Client: Which surface of the target does the binder cover?

Consultant: The target is a Roadblock/LAMTOR2 domain-containing protein from the Asgard group. The binder, a nanobody, lies across several strands, the neighboring loops and the start of a helix. All structures here are modeled, so every effect on binding is a prediction rather than a measurement.

Client: These are the starting sequences, numbered sequentially rather than by an antibody scheme.

Target: MVNTIKRTIRIIQSNYPSIRGACVFTSEGRIAFQTENMQLGSDASRLLQVWQQNQKEFTIKHLNFVTALRDKNSFVGINPSGATSIICGTGRGTWYVAVFVPMDVDKTSILKECQRAAKSIESTTSIFSI

Starting binder: EVQLVESGGGLVQAGGSLRLFCAASGFTRKSDVMAWLRQAPGKRREWVALIFSDGSTTYADSVKDRFTISRDNAKNTVSLQMNSLKPEDTAIYFCARVTQGLRFLWGQGTQVTVSS

This is the structural model for those sequences.
């Protein structure tokens, strides 16, 4: 499981070199994988709370963000003062893939890749859980 | 290409009011977010007010109840009504938007100076 997740994230980072870090976590906020430069820790749970509560501004890793996009499967926060963004995607809401990217980068393709990766992890986990 | 042009800045005495305007080209998307940010001398840029395409708004605590963001989607404009201005509000004010690619872009800014 962890080796499959790590490979998936390495592929995404290879295809999108603007990605500054990645974190994969469950709906309970348990981190399965994180890169050195995106060690969310308890902030994974905070991000889920921000998402669920529809907060318009929030803090992750001591950086201030405003919510730029929020729907069922997609979340994007931007930090105008720090020139970074956080992108998080999910499939069914059981697994989440989050990345940091520069604010001036096109985020649509990266968000879709985060969602695809989460869907893949969710499908693999469901098979092994039965 | 997206362009943002701010106007309405100037010198005002404390307790006064100003209205900032921003003309934005090409935005008509439902998910577009527009914002006002400011940068005081020697400080990081901070957001001031944000307006979503559905008209919902949020404000920084430092400006709550004094500033009002509004948008006119027909004219592609956003404005910031600033009341009860304080010297601490002195800054370059930037209009910003989230573009089609979820990029956060801002204009050149307009100077607001609040004297004692």

What does the replacement V33I do?

Consultant: It is expected to help. In CDR1, the binder's Val33 only grazes the target's Ala68, whereas the longer isoleucine rests against it, probably filling space beside that small side chain. Hydrogen bonds also appear from the binder's Trp47 backbone to target Ser81, and from the binder's Ser56 to target Lys56. This design becomes the incumbent, the best so far.

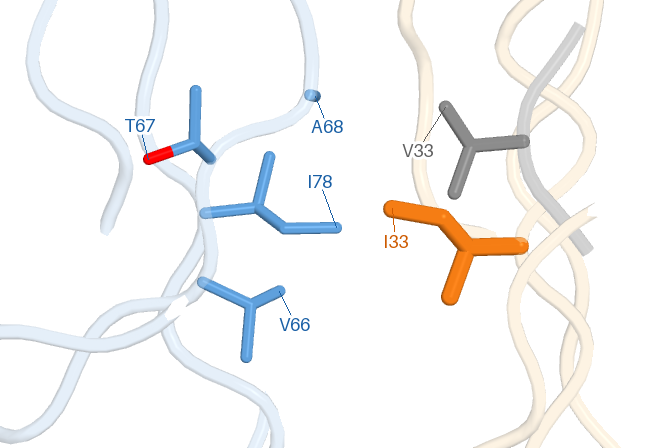
V33I near target Val66, Thr67, Ala68 and Ile78, with the old side chain gray, the new one orange and target residues blue. Only one of the repeated predictions is pictured each time, with dashes for its possible hydrogen bonds; the text goes by what most predictions agree on, which may be fewer bonds.

Client: What about I33L with G101K?

Consultant: That pair is predicted to be strongly deleterious. No reliable pose emerges, so nothing shows what becomes of Ile33 against the target's Ala68, or of the backbone hydrogen bond from CDR3's Gly101 to target Lys107. Either replacement could be responsible, and the incumbent stays.

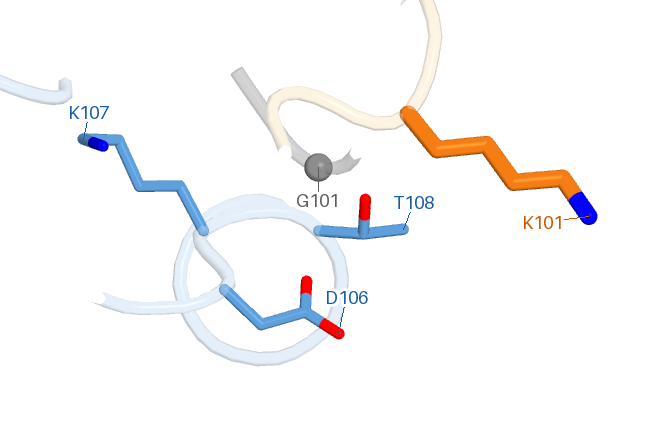
G101K with target Asp106, Lys107 and Thr108.

Client: And F52Y with T58L, in CDR2?

Consultant: Together they are computed to be favorable, and both carry forward. Tyr52 keeps the ring against the target's Lys56, and its hydroxyl allows a hydrogen bond to the backbone of target Thr67. Leu58 trades threonine's hydrogen bond and packing with target Glu57 for nonpolar contact with Lys56 and Val66. The binder's Trp47 loses its bond to Ser81. Either replacement could supply the gain.

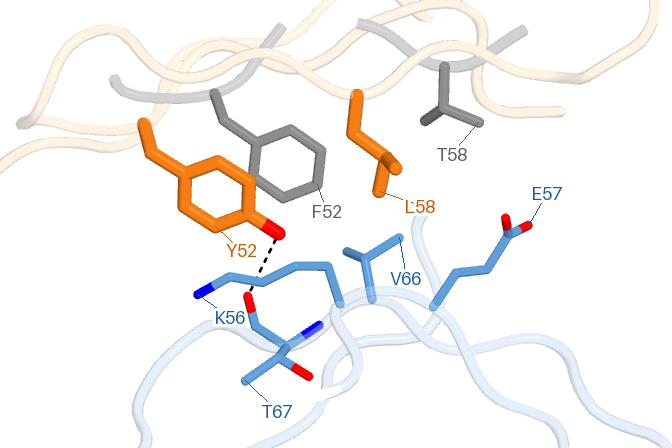
F52Y and T58L with target Lys56, Glu57, Val66 and Thr67.

Client: How do T99D, Q100P and G101K fare in CDR3?

Consultant: They are expected to help, giving a new incumbent. Lys101 keeps the backbone bond to the target's Lys107 and adds packing and a salt bridge with target Asp106. Position 99 has no lasting contact before or after, Pro100 just brushes target Thr108, and the binder's Arg103 loses its bond to the backbone of target Asp104. The charge pair is a plausible cause, though proline may also stiffen the loop. The earlier loss of pose with G101K therefore probably reflects Leu33 or the different surrounding residues.

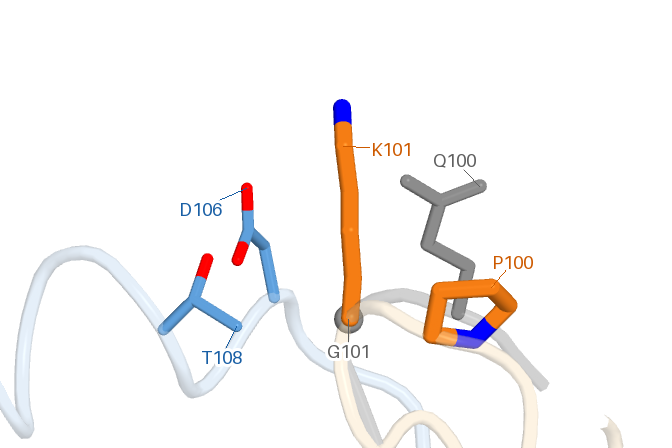
G101K and Q100P with target Asp106 and Thr108.

Client: What happens with K101E and L102I?

Consultant: They are expected to hurt badly, so the incumbent stands. Glu101 loses the contacts with the target's Asp106 and Lys107, making a backbone bond to Thr108 instead. Ile102 still touches target Leu69, Val76 and Lys107 but lacks leucine's backbone bond to Lys107, and the binder's Trp47 leaves target Val66. Repulsion between glutamate and Asp106 may contribute, as may isoleucine's branching near the backbone.

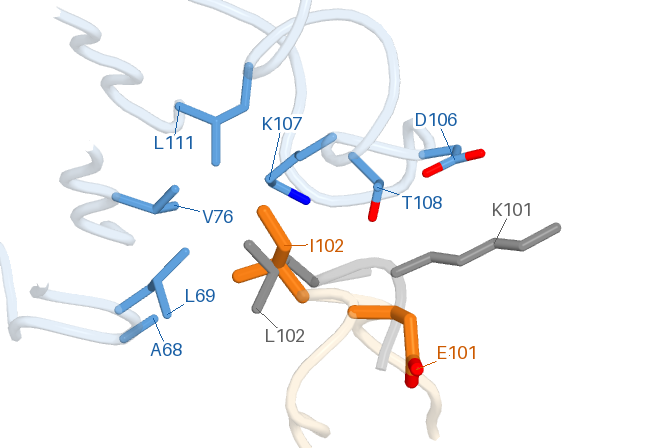
L102I and K101E with target Leu69, Val76, Asp106, Lys107 and Thr108.

Client: And L58Q alone?

Consultant: It is computed to be unfavorable and is dropped. Glutamine still lies against the target's Lys56 but loses Val66. A polar amide is presumably a poorer partner than leucine for that hydrophobic side chain.

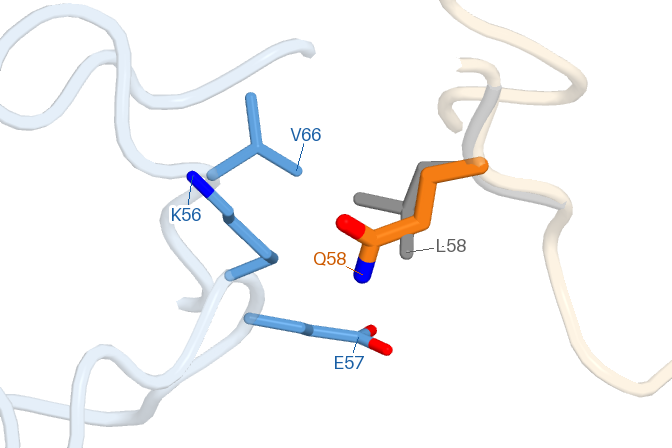
L58Q with target Lys56, Glu57 and Val66.

Client: What about V98D, L102Q and R103N?

Consultant: The set is predicted to be highly deleterious and is discarded. In the incumbent, Val98 skims the target's Ala68 and Ile78, Leu102 sits against Leu69, Val76 and Lys107, and Arg103 runs along Asp104, Val105 and Asp106. The new design has no dependable pose to compare. Putting polar groups against a hydrophobic patch could be the cost, but the three effects cannot be separated.

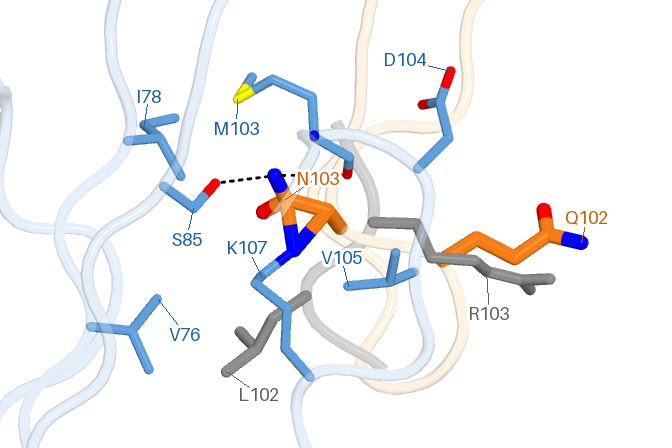
R103N and L102Q with target Val76, Ile78, Met103, Asp104, Val105 and Lys107.

Client: Suppose L102Q comes with R103K.

Consultant: That is computed to be very unfavorable, and the incumbent remains. Gln102 gives up leucine's contacts for a hydrogen bond to the target's Thr108, while Lys103 retains only Val105. The binder shifts: its Trp47 moves off target Glu57 and Val66 toward Pro80 and Ser81, its Pro100 meets Ala68, and its Lys101 stops packing against Asp106. Keeping a positive charge at binder position 103 is apparently not enough when leucine goes too.

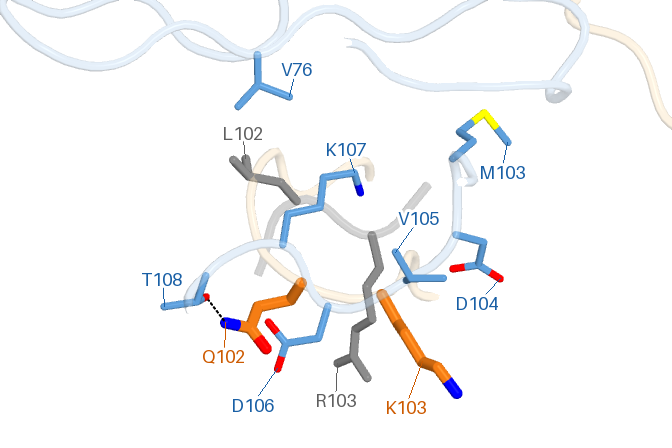
L102Q and R103K with target Val76, Asp104, Val105, Asp106, Lys107 and Thr108.

Client: How about R29V, D32N and V98L?

Consultant: They are predicted to be neutral and are not kept. Neither CDR1 position has a steady contact before or after. Leu98 settles against the target's Ile78, which valine only skims, without an evident benefit.

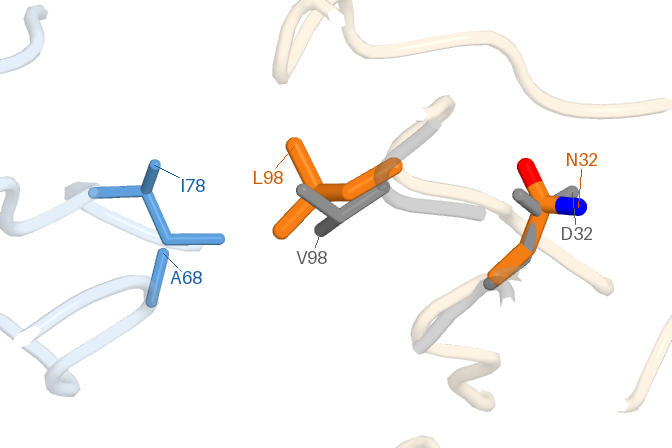
V98L and D32N with target Ala68 and Ile78.

Client: What does S53P do?

Consultant: It is expected to make little difference, so serine stays. Neither residue engages the target consistently, and CDR2 seems to tolerate proline's rigidity here.

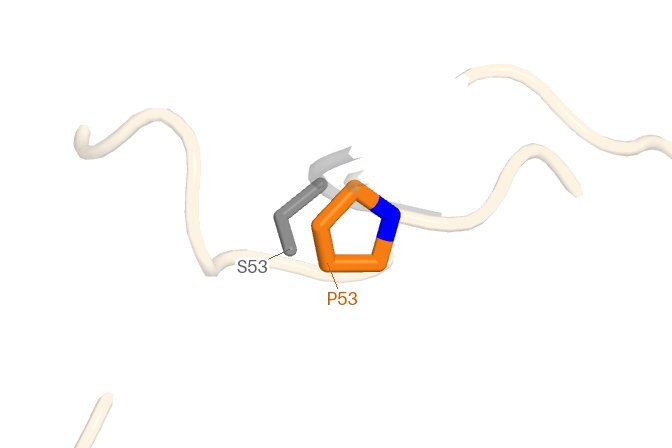
S53P, with no target residue close enough to be drawn.

Client: And R103W with F104I?

Consultant: The pair is expected to hurt greatly and is set aside. Trp103 keeps the target's Val105 and Asp106 but loses Asp104. Ile104 keeps target Ile78 and Met103 but loses phenylalanine's contact with Pro80 and its backbone bond to Met103. The binder's Lys101 also stops packing against Asp106. Arginine may better suit this acidic loop, and phenylalanine may span the nonpolar patch better.

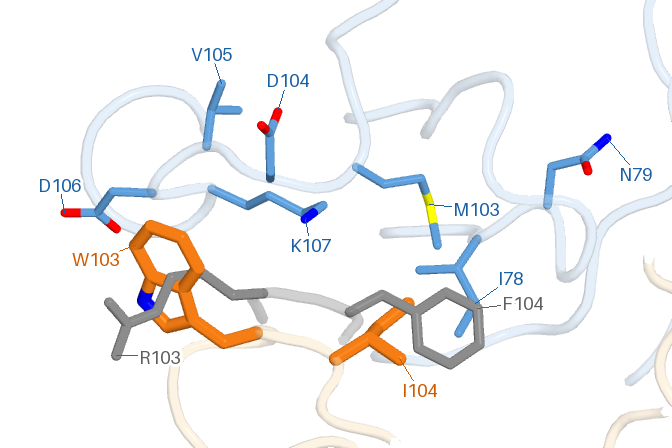
R103W and F104I with target Ile78, Met103, Asp104, Val105 and Asp106.

Client: What comes of T57I, V98L and K101R?

Consultant: They are predicted to be neutral, leaving the incumbent in place. Arg101 reproduces lysine's salt bridge with the target's Asp106 and backbone bond to Lys107, suggesting that either positive residue can serve. Binder position 57 still has no steady contact, and Leu98 leans on target Ala68. The binder's Leu102 loses its packing on Leu69 and Val76, so those contacts alone do not decide the outcome.

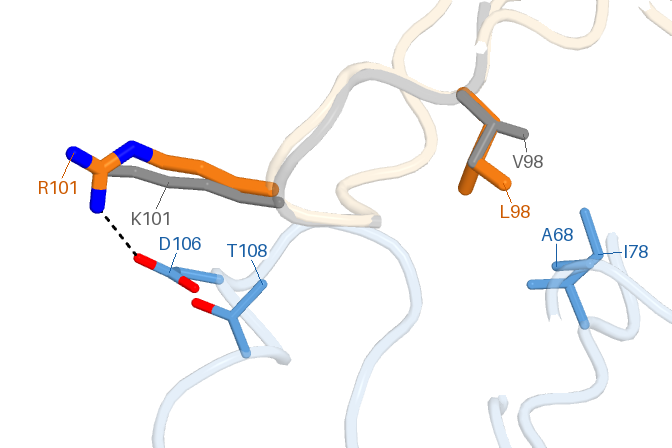
K101R and V98L with target Ala68, Ile78, Asp106 and Thr108.

Client: What about L102D, R103K and F104H?

Consultant: This design is computed to be markedly unfavorable and is not adopted. The binder's Asp102 keeps only the backbone bond to target Lys107, and Lys103 touches only target Asp104. His104 holds target Ile78 and Met103 but loses Pro80 and the backbone bond. The pose moves, bringing the binder's Val98 and Pro100 onto the strands while Trp47 and Lys101 lose packing. A carboxylate is probably ill suited to leucine's hydrophobic site, though all three replacements may contribute.

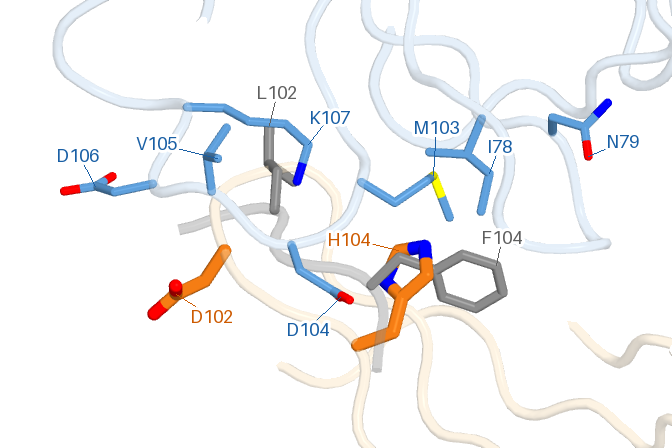
L102D and F104H with target Ile78, Met103, Asp104, Val105, Asp106 and Lys107.

Client: And L102I, R103S and F104H?

Consultant: A strongly deleterious effect is predicted, so the incumbent holds. Ile102 merely brushes target residues 105 to 107, Ser103 hardly reaches target Met103, and His104 has no stable contact. The binder's Pro100 gains target Ala68 and Leu69, but Trp47 and Lys101 again lose packing. This stretch of CDR3 largely lets go, perhaps because the new side chains cannot fill the same space.

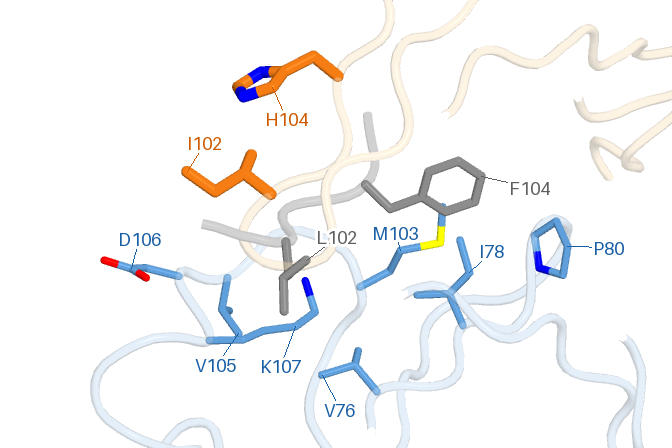
L102I and F104H with target Val76, Ile78, Pro80, Met103 and Lys107.

Client: How do D32N and V98L behave as a pair?

Consultant: They are computed to have no clear effect and are left out. Asn32 gains a hydrogen bond to the backbone of the target's Ala68, and Leu98, like valine, only skims Ala68 and Ile78. The binder's Trp47 exchanges target Glu57 and Val66 for a bond to Ser81, and Phe104 loses its backbone bond to target Met103. These gains and losses may cancel.

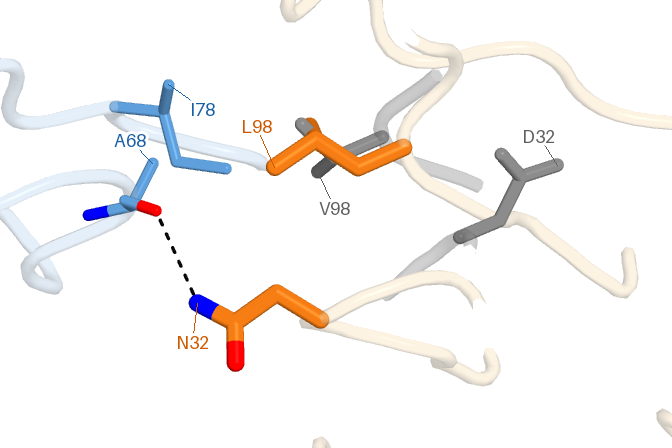
V98L and D32N with target Ala68 and Ile78.

Client: What does L58F do?

Consultant: It is expected to hurt severely, so leucine stays. Phenylalanine lies against the target's Lys56 and Glu57 and loses Val66, while the binder's Trp106 gains contact with target Met103. Like glutamine, the ring misses Val66, which suggests that shape matters as well as hydrophobicity. The contacts do not explain why the penalty is so much larger.

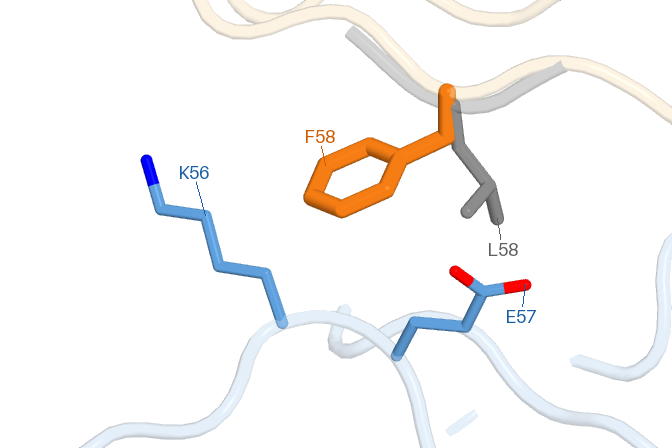
L58F with target Lys56 and Glu57, the old binder laid onto the new pose.

Client: And Y52H, V98L and K101R?

Consultant: That combination is predicted to be deleterious and is not retained. His52 stays against the target's Lys56 but loses the bond to the Thr67 backbone. Arg101 keeps its packing and backbone bond but forms no salt bridge with target Asp106. Leu98 contacts target Ala68 and Ile78, and the binder's Trp47 leaves Glu57. Since V98L and K101R appear together in a neutral design, the shorter histidine is the likeliest cause.

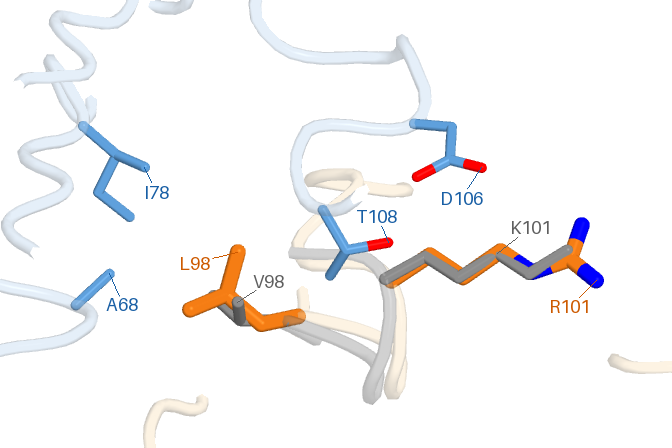
K101R and V98L with target Ala68, Ile78, Asp106 and Thr108.

Client: Which design is best overall?

Consultant: The one carrying V33I, F52Y, T58L, T99D, Q100P and G101K. It is predicted to be far better than the start, with moderate confidence in its modeled interface.

Final binder: EVQLVESGGGLVQAGGSLRLFCAASGFTRKSDIMAWLRQAPGKRREWVALIYSDGSTLYADSVKDRFTISRDNAKNTVSLQMNSLKPEDTAIYFCARVDPKLRFLWGQGTQVTVSS

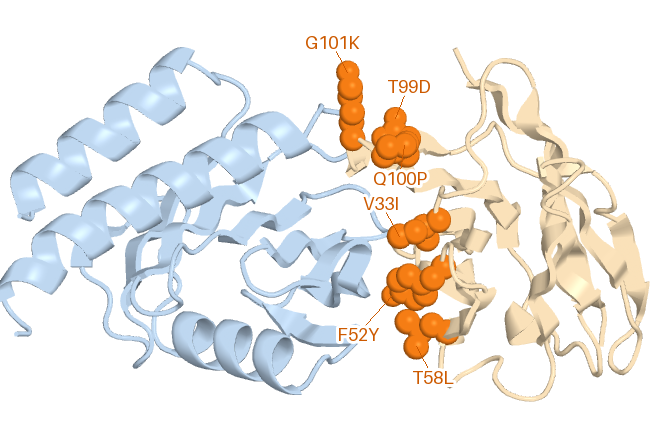
The whole final complex, with the target pale blue, the binder pale orange and side chains that differ from the start as orange spheres.

Client: What does this target want from a binder?

Consultant: The predictions favor a CDR3 that follows the target from Met103 to Lys107 with backbone hydrogen bonds. They favor a positive side chain at binder position 101 for target Asp106, leucine at 102 for Leu69 and Val76, arginine at 103 along the acidic loop, and phenylalanine at 104 over Ile78, Pro80 and Met103. These residues are only ever replaced in combination, so their individual shares are uncertain.

Elsewhere, they favor the binder's Ile33 against target Ala68, Tyr52 reaching Lys56 and the Thr67 backbone, and Leu58 against Val66, with the binder's Arg45, Trp47 and Leu50 completing the interface. Binder positions 29, 32, 53, 57 and 98 appear to tolerate the neutral replacements, without gain. The predictions argue against glutamine or phenylalanine at binder position 58, probably against histidine at 52 and an acid at 101, and against reworking the Leu102, Arg103 and Phe104 stretch.